Student: What surface does this minibinder cover on its target, an ArpU family transcriptional regulator?

Target: MEQPLLLSIMDKETEKKIQKVVISILKEHRALKVRFGDEVGQQQGEINLFPEICNTKQINQMKYRQVEKALKYSLDEDERNIIEMKYLNDQKLRDDYIYNELLIKKDSYYEKKKNALRLIATALGVM

Starting binder: MTELEILQSQNRTYRRRLARAERRLRRHEAALDAIMGRREYRRRERELARLVDEDLDEVINNKAAINFNENLIRELEAQ

Computed backbone of the complex, before any changes:
């Protein structure tokens, strides 16, 4: 036990909070994907007055690549498809629509979704 | 400022926030433990439980931000 003063009932609450963080990161990733996702991120011929704006873009590119690596290398194909449809889709799809579309049994879908969020959290160092 | 310096500066801020949140969490947990289950303190118990939940959110959010930035820092240092 790293923190013995925490009550045991908070172990489940801690996991829920970590899942919320991962979901927030995925929502940010969806927004960044619109910006960086399809084409080669070629240098932009834009002139800006302050260098800090350029640095912010480079940091966002790095964040985008880190999440892409986690999605590509930490998840199996079912887990990746679930995350993409549930959290990286601009439409709010219901869970039952997704597991029927992916041909995944209901119980397996929820297990895979929970496991996917845990694997992403580990890959990004959230937990 | 370089990207490395920006990330390190952000992490100094996150570490300060984390330390403050951890102190509040310990204080609120101790207060909650002292009164938990006593009927005469039911309102205070609920308030302390809310404060513990908020502190834990802040702890987890700052830890996540620090760790994510550390991954980016390691990537920059490997170049």
């Amino acid at each position: 036990m790293e923190q013995p003063l925490l009550l045991s009932i908070m172990d489940k609450e801690t996991e829920k909070k970590i899942q919320k963080v991962v979901i927030s990161i995925l929502k940010e990733h969806r927004a960044l994907k619109v910006r960086f996702g399809d084409e080669v991120g070629q240098q932009q011929g834009e002139i800006n007055l302050f260098p800090e704006i350029c640095n912010t873009k480079q940091i966002n590119q790095m964040k985008y690549r880190q999440v892409e690596k986690a999605l590509k290398y930490s998840l199996d194909e079912d887990e990746r498809n679930i995350i993409e449809m549930k959290y990286l889709n601009d439409q709010k799809l219901r869970d039952d629509y997704i597991y029927n579309e992916l041909l995944i049994k209901k119980d397996s879908y929820y297990e895979k979704k929970k496991n996917a969020l845990r694997l992403i959290a580990t890959a990004l160092g959230v937990m | 400022m370089t990207e490395l310096e920006i990330l390190q500066s952000q992490n100094r801020t996150y570490r300060r926030r984390l330390a403050r949140a951890e102190r509040r969490l310990r204080r609120h947990e101790a207060a909650l433990d002292a009164i938990m289950g006593r009927r005469e303190y039911r309102r205070r118990e609920r308030e302390l439980a809310r404060l513990v939940d908020e502190d834990l959110d802040e702890v987890i959010n700052n830890k996540a931000a620090i760790n994510f930035n550390e991954n980016l820092i390691r990537e920059l240092e490997a170049q």

Tutor: Its two helices cover a mostly helical surface, including target Lys17, the stretch from Asn55 to Gln66, and Leu124 through Val126. Every structure and binding outcome here is computed rather than measured.

Student: The starting binder is our reference until something beats it. The first round is Asp53→Gln + Glu75→Tyr. In helix 2, Asp53 forms a salt bridge with target Lys17, while Glu75 pairs with target Arg65 and contacts Met62 and Gln66. Would this hurt the grip?

Tutor: Yes, predicted binding weakens. Gln53 hydrogen-bonds to target Lys17, Tyr75 only grazes target Met62, and the binder shifts. Losing two salt bridges probably matters, though neither edit is isolated.

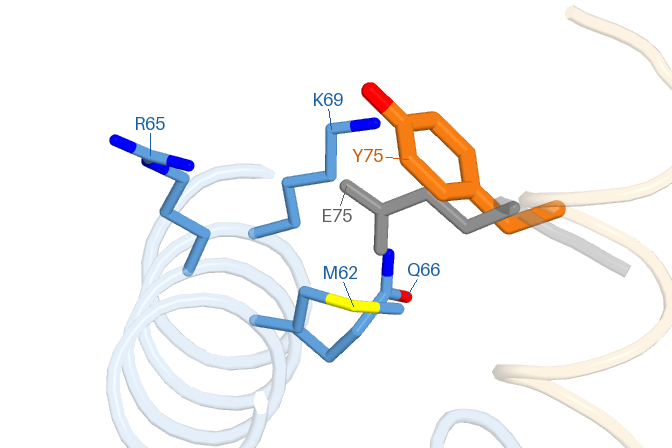
Glu75→Tyr near target Met62, Arg65, Gln66 and Lys69, with the old side chain gray, the new one orange and target residues blue. Only one of the repeated predictions is pictured each time, with dashes for its possible hydrogen bonds; the discussion ignores those that don't recur across predictions.

Student: In helix 2, Asn67 hydrogen-bonds to the backbone of target Gly125. Does Asn67→Tyr bind less well than the reference?

Tutor: No, it is predicted to bind about as well. The ring rests on target Val126, perhaps making up for the lost bond. Asn67 stays.

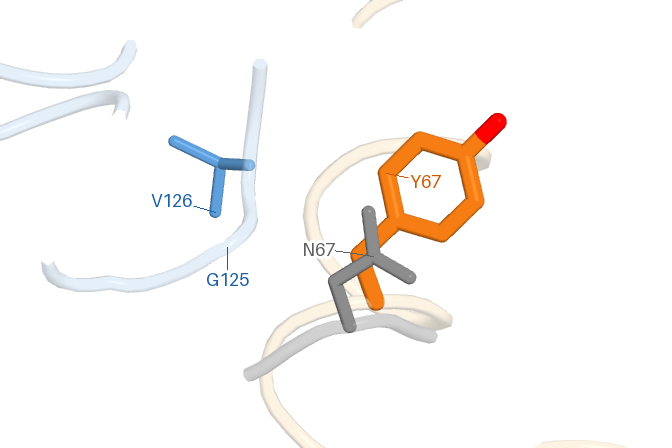
Asn67→Tyr beside target Gly125 and Val126.

Student: Glu29, in helix 1, has no lasting contact with the target. Is Glu29→Ala a stronger binder?

Tutor: Yes, it is predicted to be stronger, and becomes the reference. Ala29 only brushes target Leu6, but binder Leu25 now meets target Met10, and binder Ile60 reaches target Ile18. Removing a charge may help these nonpolar surfaces settle together.

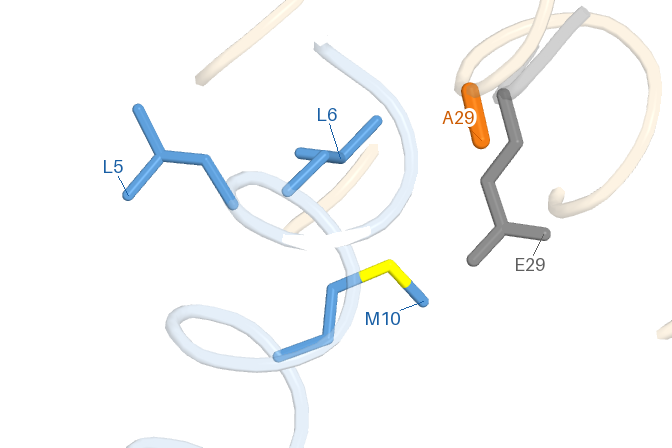
Glu29→Ala near target Leu5, Leu6 and Met10.

Student: Given that light touch on target Leu6, how's binding affected by Ala29→Met?

Tutor: Hardly at all, as modelled. Methionine lies against target Leu6 and Met10, so shedding glutamate may matter more than adding contact. Ala29 stays.

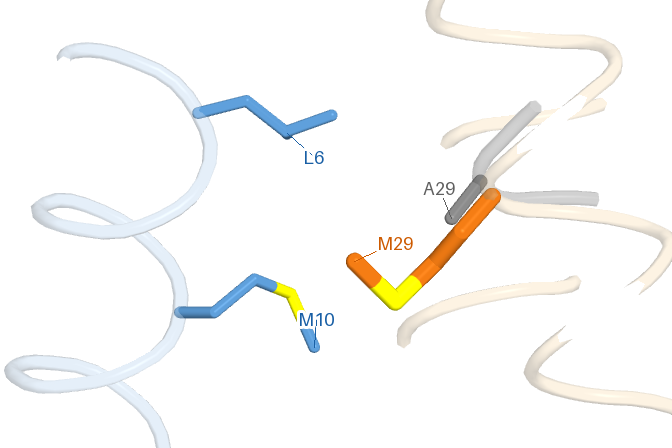
Ala29→Met beside target Leu6 and Met10.

Student: Early in helix 1, Glu3 rests against target Gln58 and Ile59. Would Glu3→Tyr hurt the grip?

Tutor: Yes, binding is expected to weaken. Tyrosine meets target Cys54 and Asn55 and hydrogen-bonds to Gln58, but binder Leu7 loses target Ile59, and binder Met1 loses its backbone bond to target Asn55. The ring may displace this end of the helix.

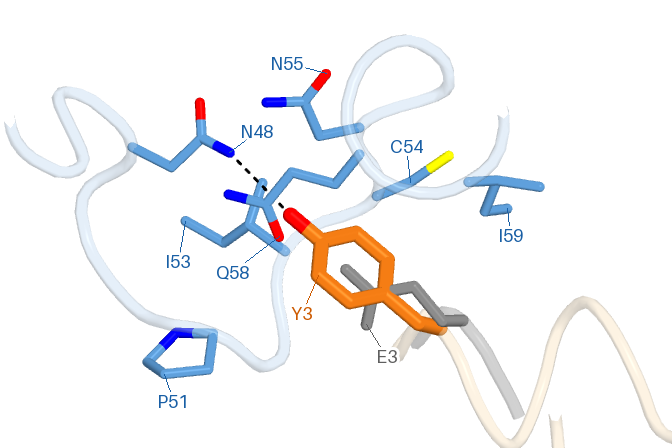
Glu3→Tyr with target residues including Cys54, Asn55, Gln58 and Ile59.

Student: One turn along, Leu7 sits against target Ile59. Does Leu7→Trp bind less well?

Tutor: Yes, far less well in the prediction. No reliable bound arrangement emerges, so there are no new contacts to interpret. Tryptophan may simply be too large.

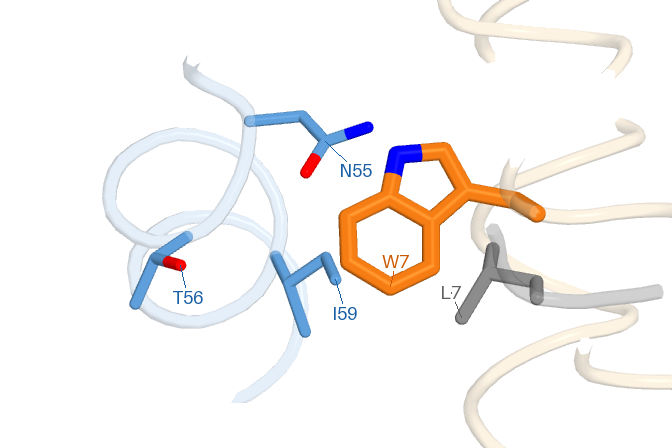
Leu7→Trp near target Asn55, Thr56 and Ile59.

Student: Ser9, in helix 1, makes no consistent target contact. Is Ser9→Gln stronger than the reference?

Tutor: No, predicted binding is equivalent. Glutamine finds no steady partner either, suggesting this position contributes little. Ser9 stays.

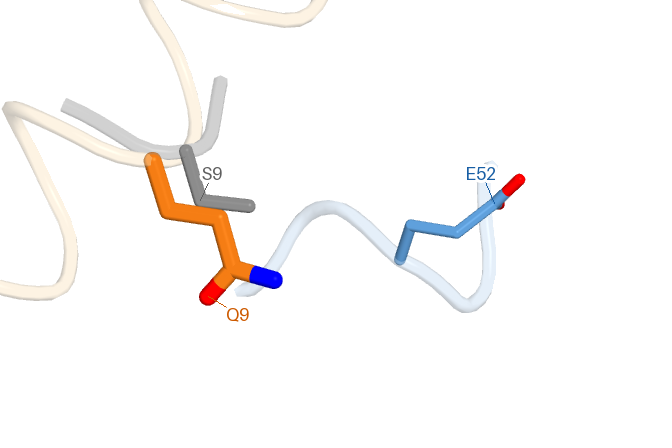
Ser9→Gln with target Glu52.

Student: How's binding affected by Glu3→Leu + Ile60→Leu? Glu3 touches target Gln58 and Ile59, while Ile60, in helix 2, lies against target Thr14, Lys17 and Ile18.

Tutor: Very negatively, the prediction says. Leu3 keeps the same partners, but Leu60 loses target Ile18, and binder Ile6 loses target Ile59. Leucine's different branching may fit position 60 poorly, though either edit could be responsible.

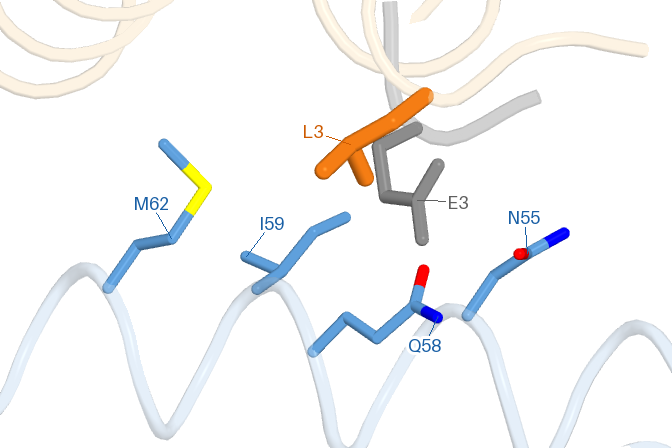
Glu3→Leu near target Asn55, Gln58, Ile59 and Met62.

Student: This round is Asp53→Arg + Asn67→Ser, replacing a salt bridge partner of target Lys17 and a hydrogen bond partner of target Gly125. Would that hurt the grip?

Tutor: Yes, modelled binding weakens. Arg53 leans on target Glu13, and Ser67 scarcely reaches target Gly125. Both polar links are gone, and either loss could explain the decline.

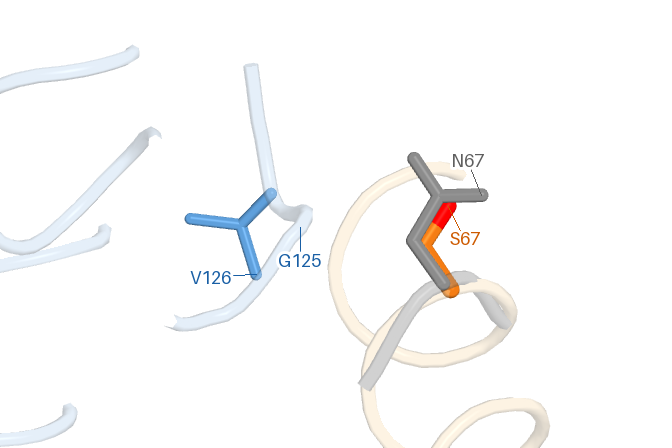
Asn67→Ser beside target Gly125 and Val126.

Student: Back beside target Gln58 and Ile59, does Glu3→Val bind less well?

Tutor: No, about equally well by prediction, so the reference stands. Valine keeps both contacts and adds target Asn55, suggesting the charge is dispensable here.

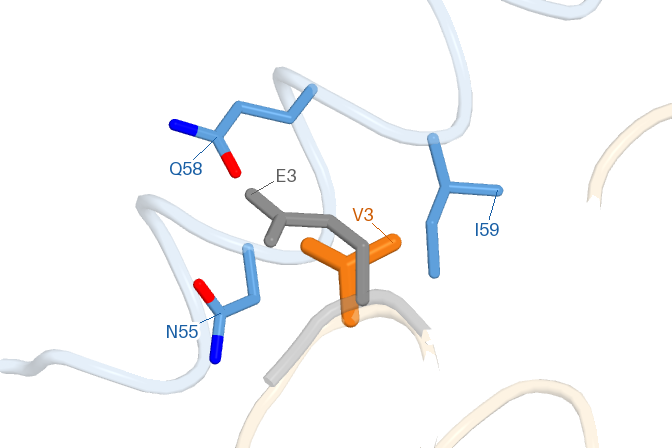
Glu3→Val with target Asn55, Gln58 and Ile59.

Student: Binder Glu3 and Leu7 both touch target Ile59. Is Glu3→Ser + Leu7→Val a stronger binder?

Tutor: No, its computed binding is equivalent, and neither edit is kept. Both residues still touch target Ile59, and Ser3 hydrogen-bonds to target Gln58 and the Asn55 backbone. Smaller side chains seem tolerated, at least together.

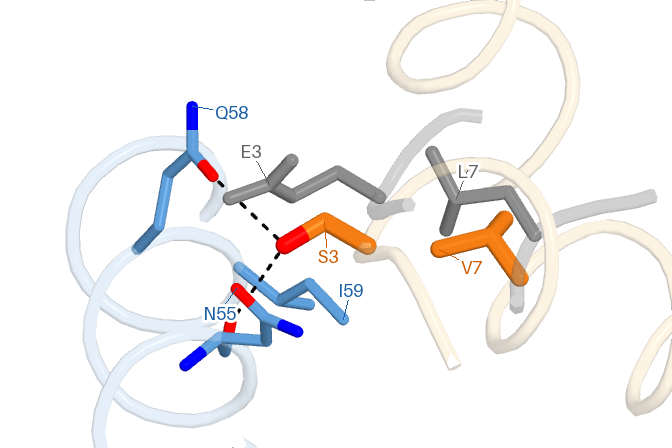
Glu3→Ser + Leu7→Val near target Asn55, Gln58 and Ile59.

Student: How's binding affected by Leu7→Phe, at that same contact with target Ile59?

Tutor: Predicted binding falls sharply. Phenylalanine still touches target Ile59, while binder Met1 loses its bond to target Asn55. That bond also vanishes harmlessly with Ser9→Gln, so the contacts don't explain the drop. The ring's bulk may be the trouble.

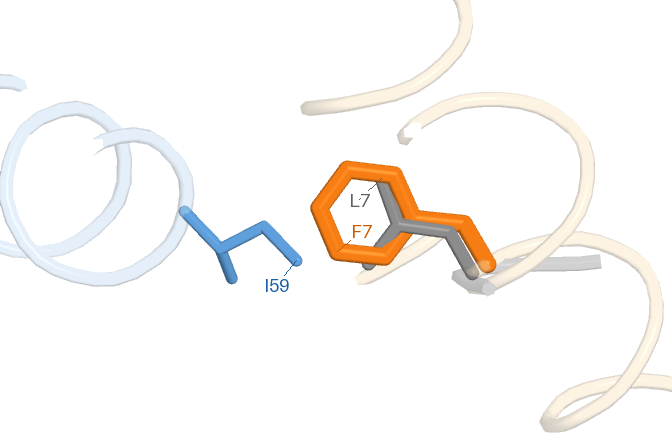
Leu7→Phe beside target Ile59.

Student: Would Glu3→Ala + Asn71→Leu hurt the grip? Glu3 contacts target Gln58 and Ile59, and Asn71, in helix 2, hydrogen-bonds to the backbone of target Leu124.

Tutor: No, predicted binding improves, and both edits join Ala29 in the reference. Ala3 keeps target Ile59, while Leu71 nestles against target Gln66 and Leu124. Binder Phe68 also gains target Leu124. Nonpolar packing may outweigh the lost hydrogen bond, but the credit belongs to the pair.

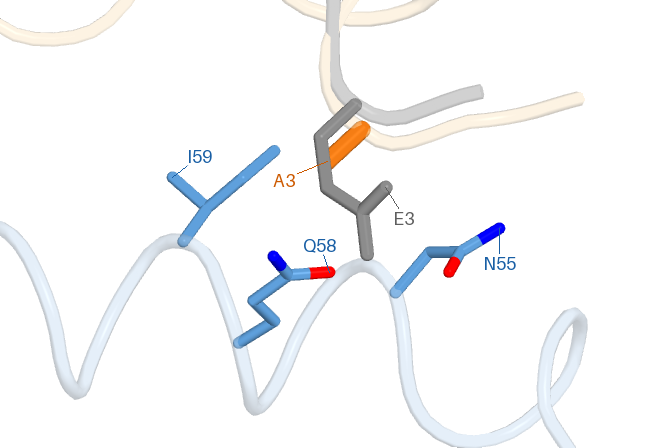
Glu3→Ala near target Asn55, Gln58 and Ile59.

Student: Leu7 still rests on target Ile59. Does Leu7→Arg bind less well than this new reference?

Tutor: Yes, far less well as modelled. Arginine only skims target Ile59, and binder Ala3 and Ile6 lose hold of it. A long, charged side chain probably suits this nonpolar spot poorly.

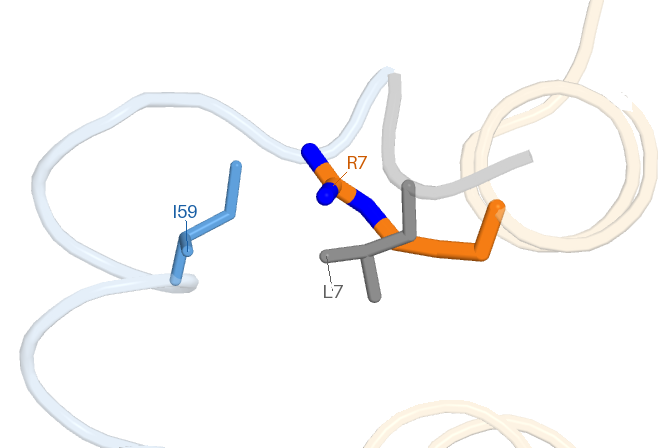
Leu7→Arg beside target Ile59.

Student: Leu32, in helix 1, grazes target Leu6, and Ile60 lies against target Lys17 and Ile18. Is Leu32→Ile + Ile60→Gly stronger?

Tutor: No, it is predicted to be much weaker. Ile32 has no steady partner, and Gly60 just brushes target Val21. Glycine removes packing and can destabilize a helix, making it the likelier cause, though it isn't tested alone.

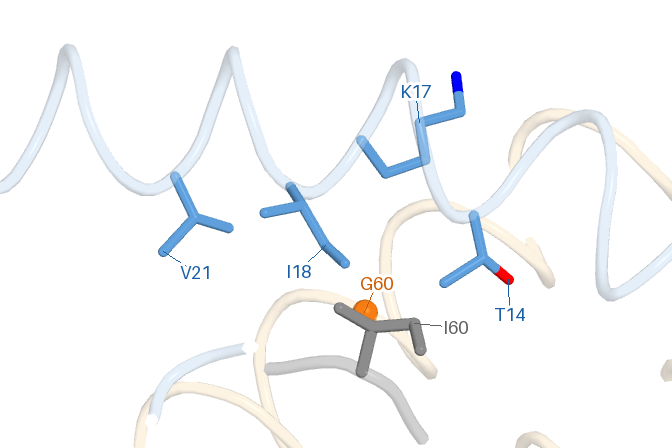
Ile60→Gly near target Thr14, Lys17, Ile18 and Val21.

Student: Asp33, in helix 1, touches target Leu6. How's binding affected by Asp33→Met?

Tutor: It isn't, really, in the prediction. Methionine keeps target Leu6 and adds Glu2 and Gln3, but contacts so near the chain's end may be worth little. Asp33 stays.

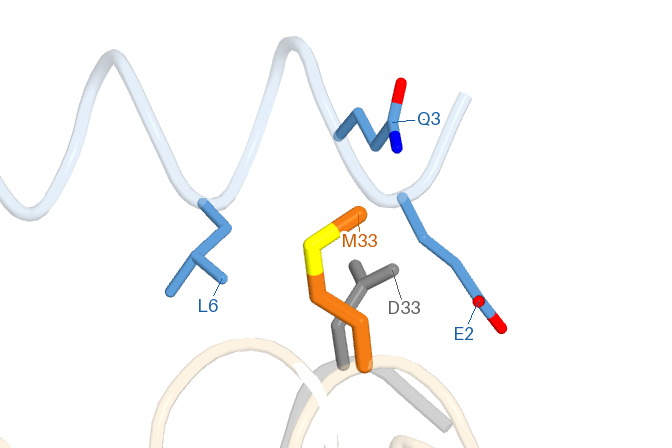
Asp33→Met with target Glu2, Gln3 and Leu6.

Student: Which design ranks best overall?

Tutor: The one carrying Glu3→Ala + Glu29→Ala + Asn71→Leu. Its predicted binding is far better than the starting binder's, and its interface is modelled with confidence.

Final binder: MTALEILQSQNRTYRRRLARAERRLRRHAAALDAIMGRREYRRRERELARLVDEDLDEVINNKAAINFNELLIRELEAQ

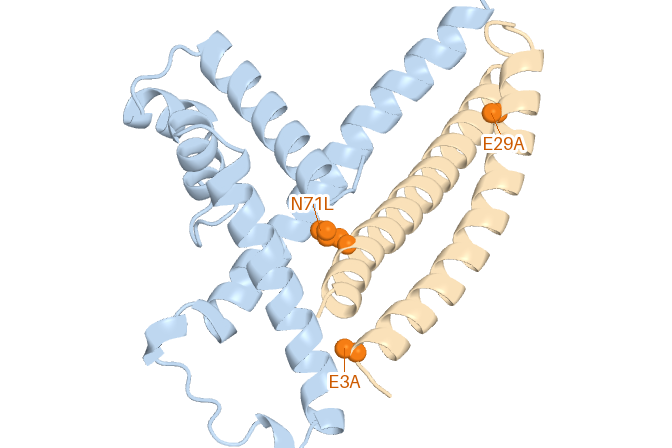
The whole final complex, with the target pale blue, the binder pale orange and side chains that differ from the start as orange spheres.

Student: So what does this target want from a binder?

Tutor: In helix 1, the predictions favor compact aliphatic packing on target Ile59 from binder positions 3, 6 and 7. Leucine suits position 7, and valine is tolerated alongside Ser3. Position 29, near target Leu6 and Met10, does better with alanine or methionine than with glutamate.

In helix 2, they favor Ile60 against target Lys17 and Ile18, and Leu71 against target Leu124, though that evidence comes from paired edits. Binder Phe68, Leu72 and Leu76 add nonpolar packing around target Met62 and Lys63, but are never varied. The best design also keeps polar links from binder Asp53 and Asp57 to target Lys17, Asn67 to target Gly125, and Glu75 to target Gln66.

The predictions argue against aromatic rings or arginine at position 7, tyrosine at position 3 and, less certainly, replacing Ile60 or removing several polar links at once. They favor side chains that fit over those that merely touch more of the target.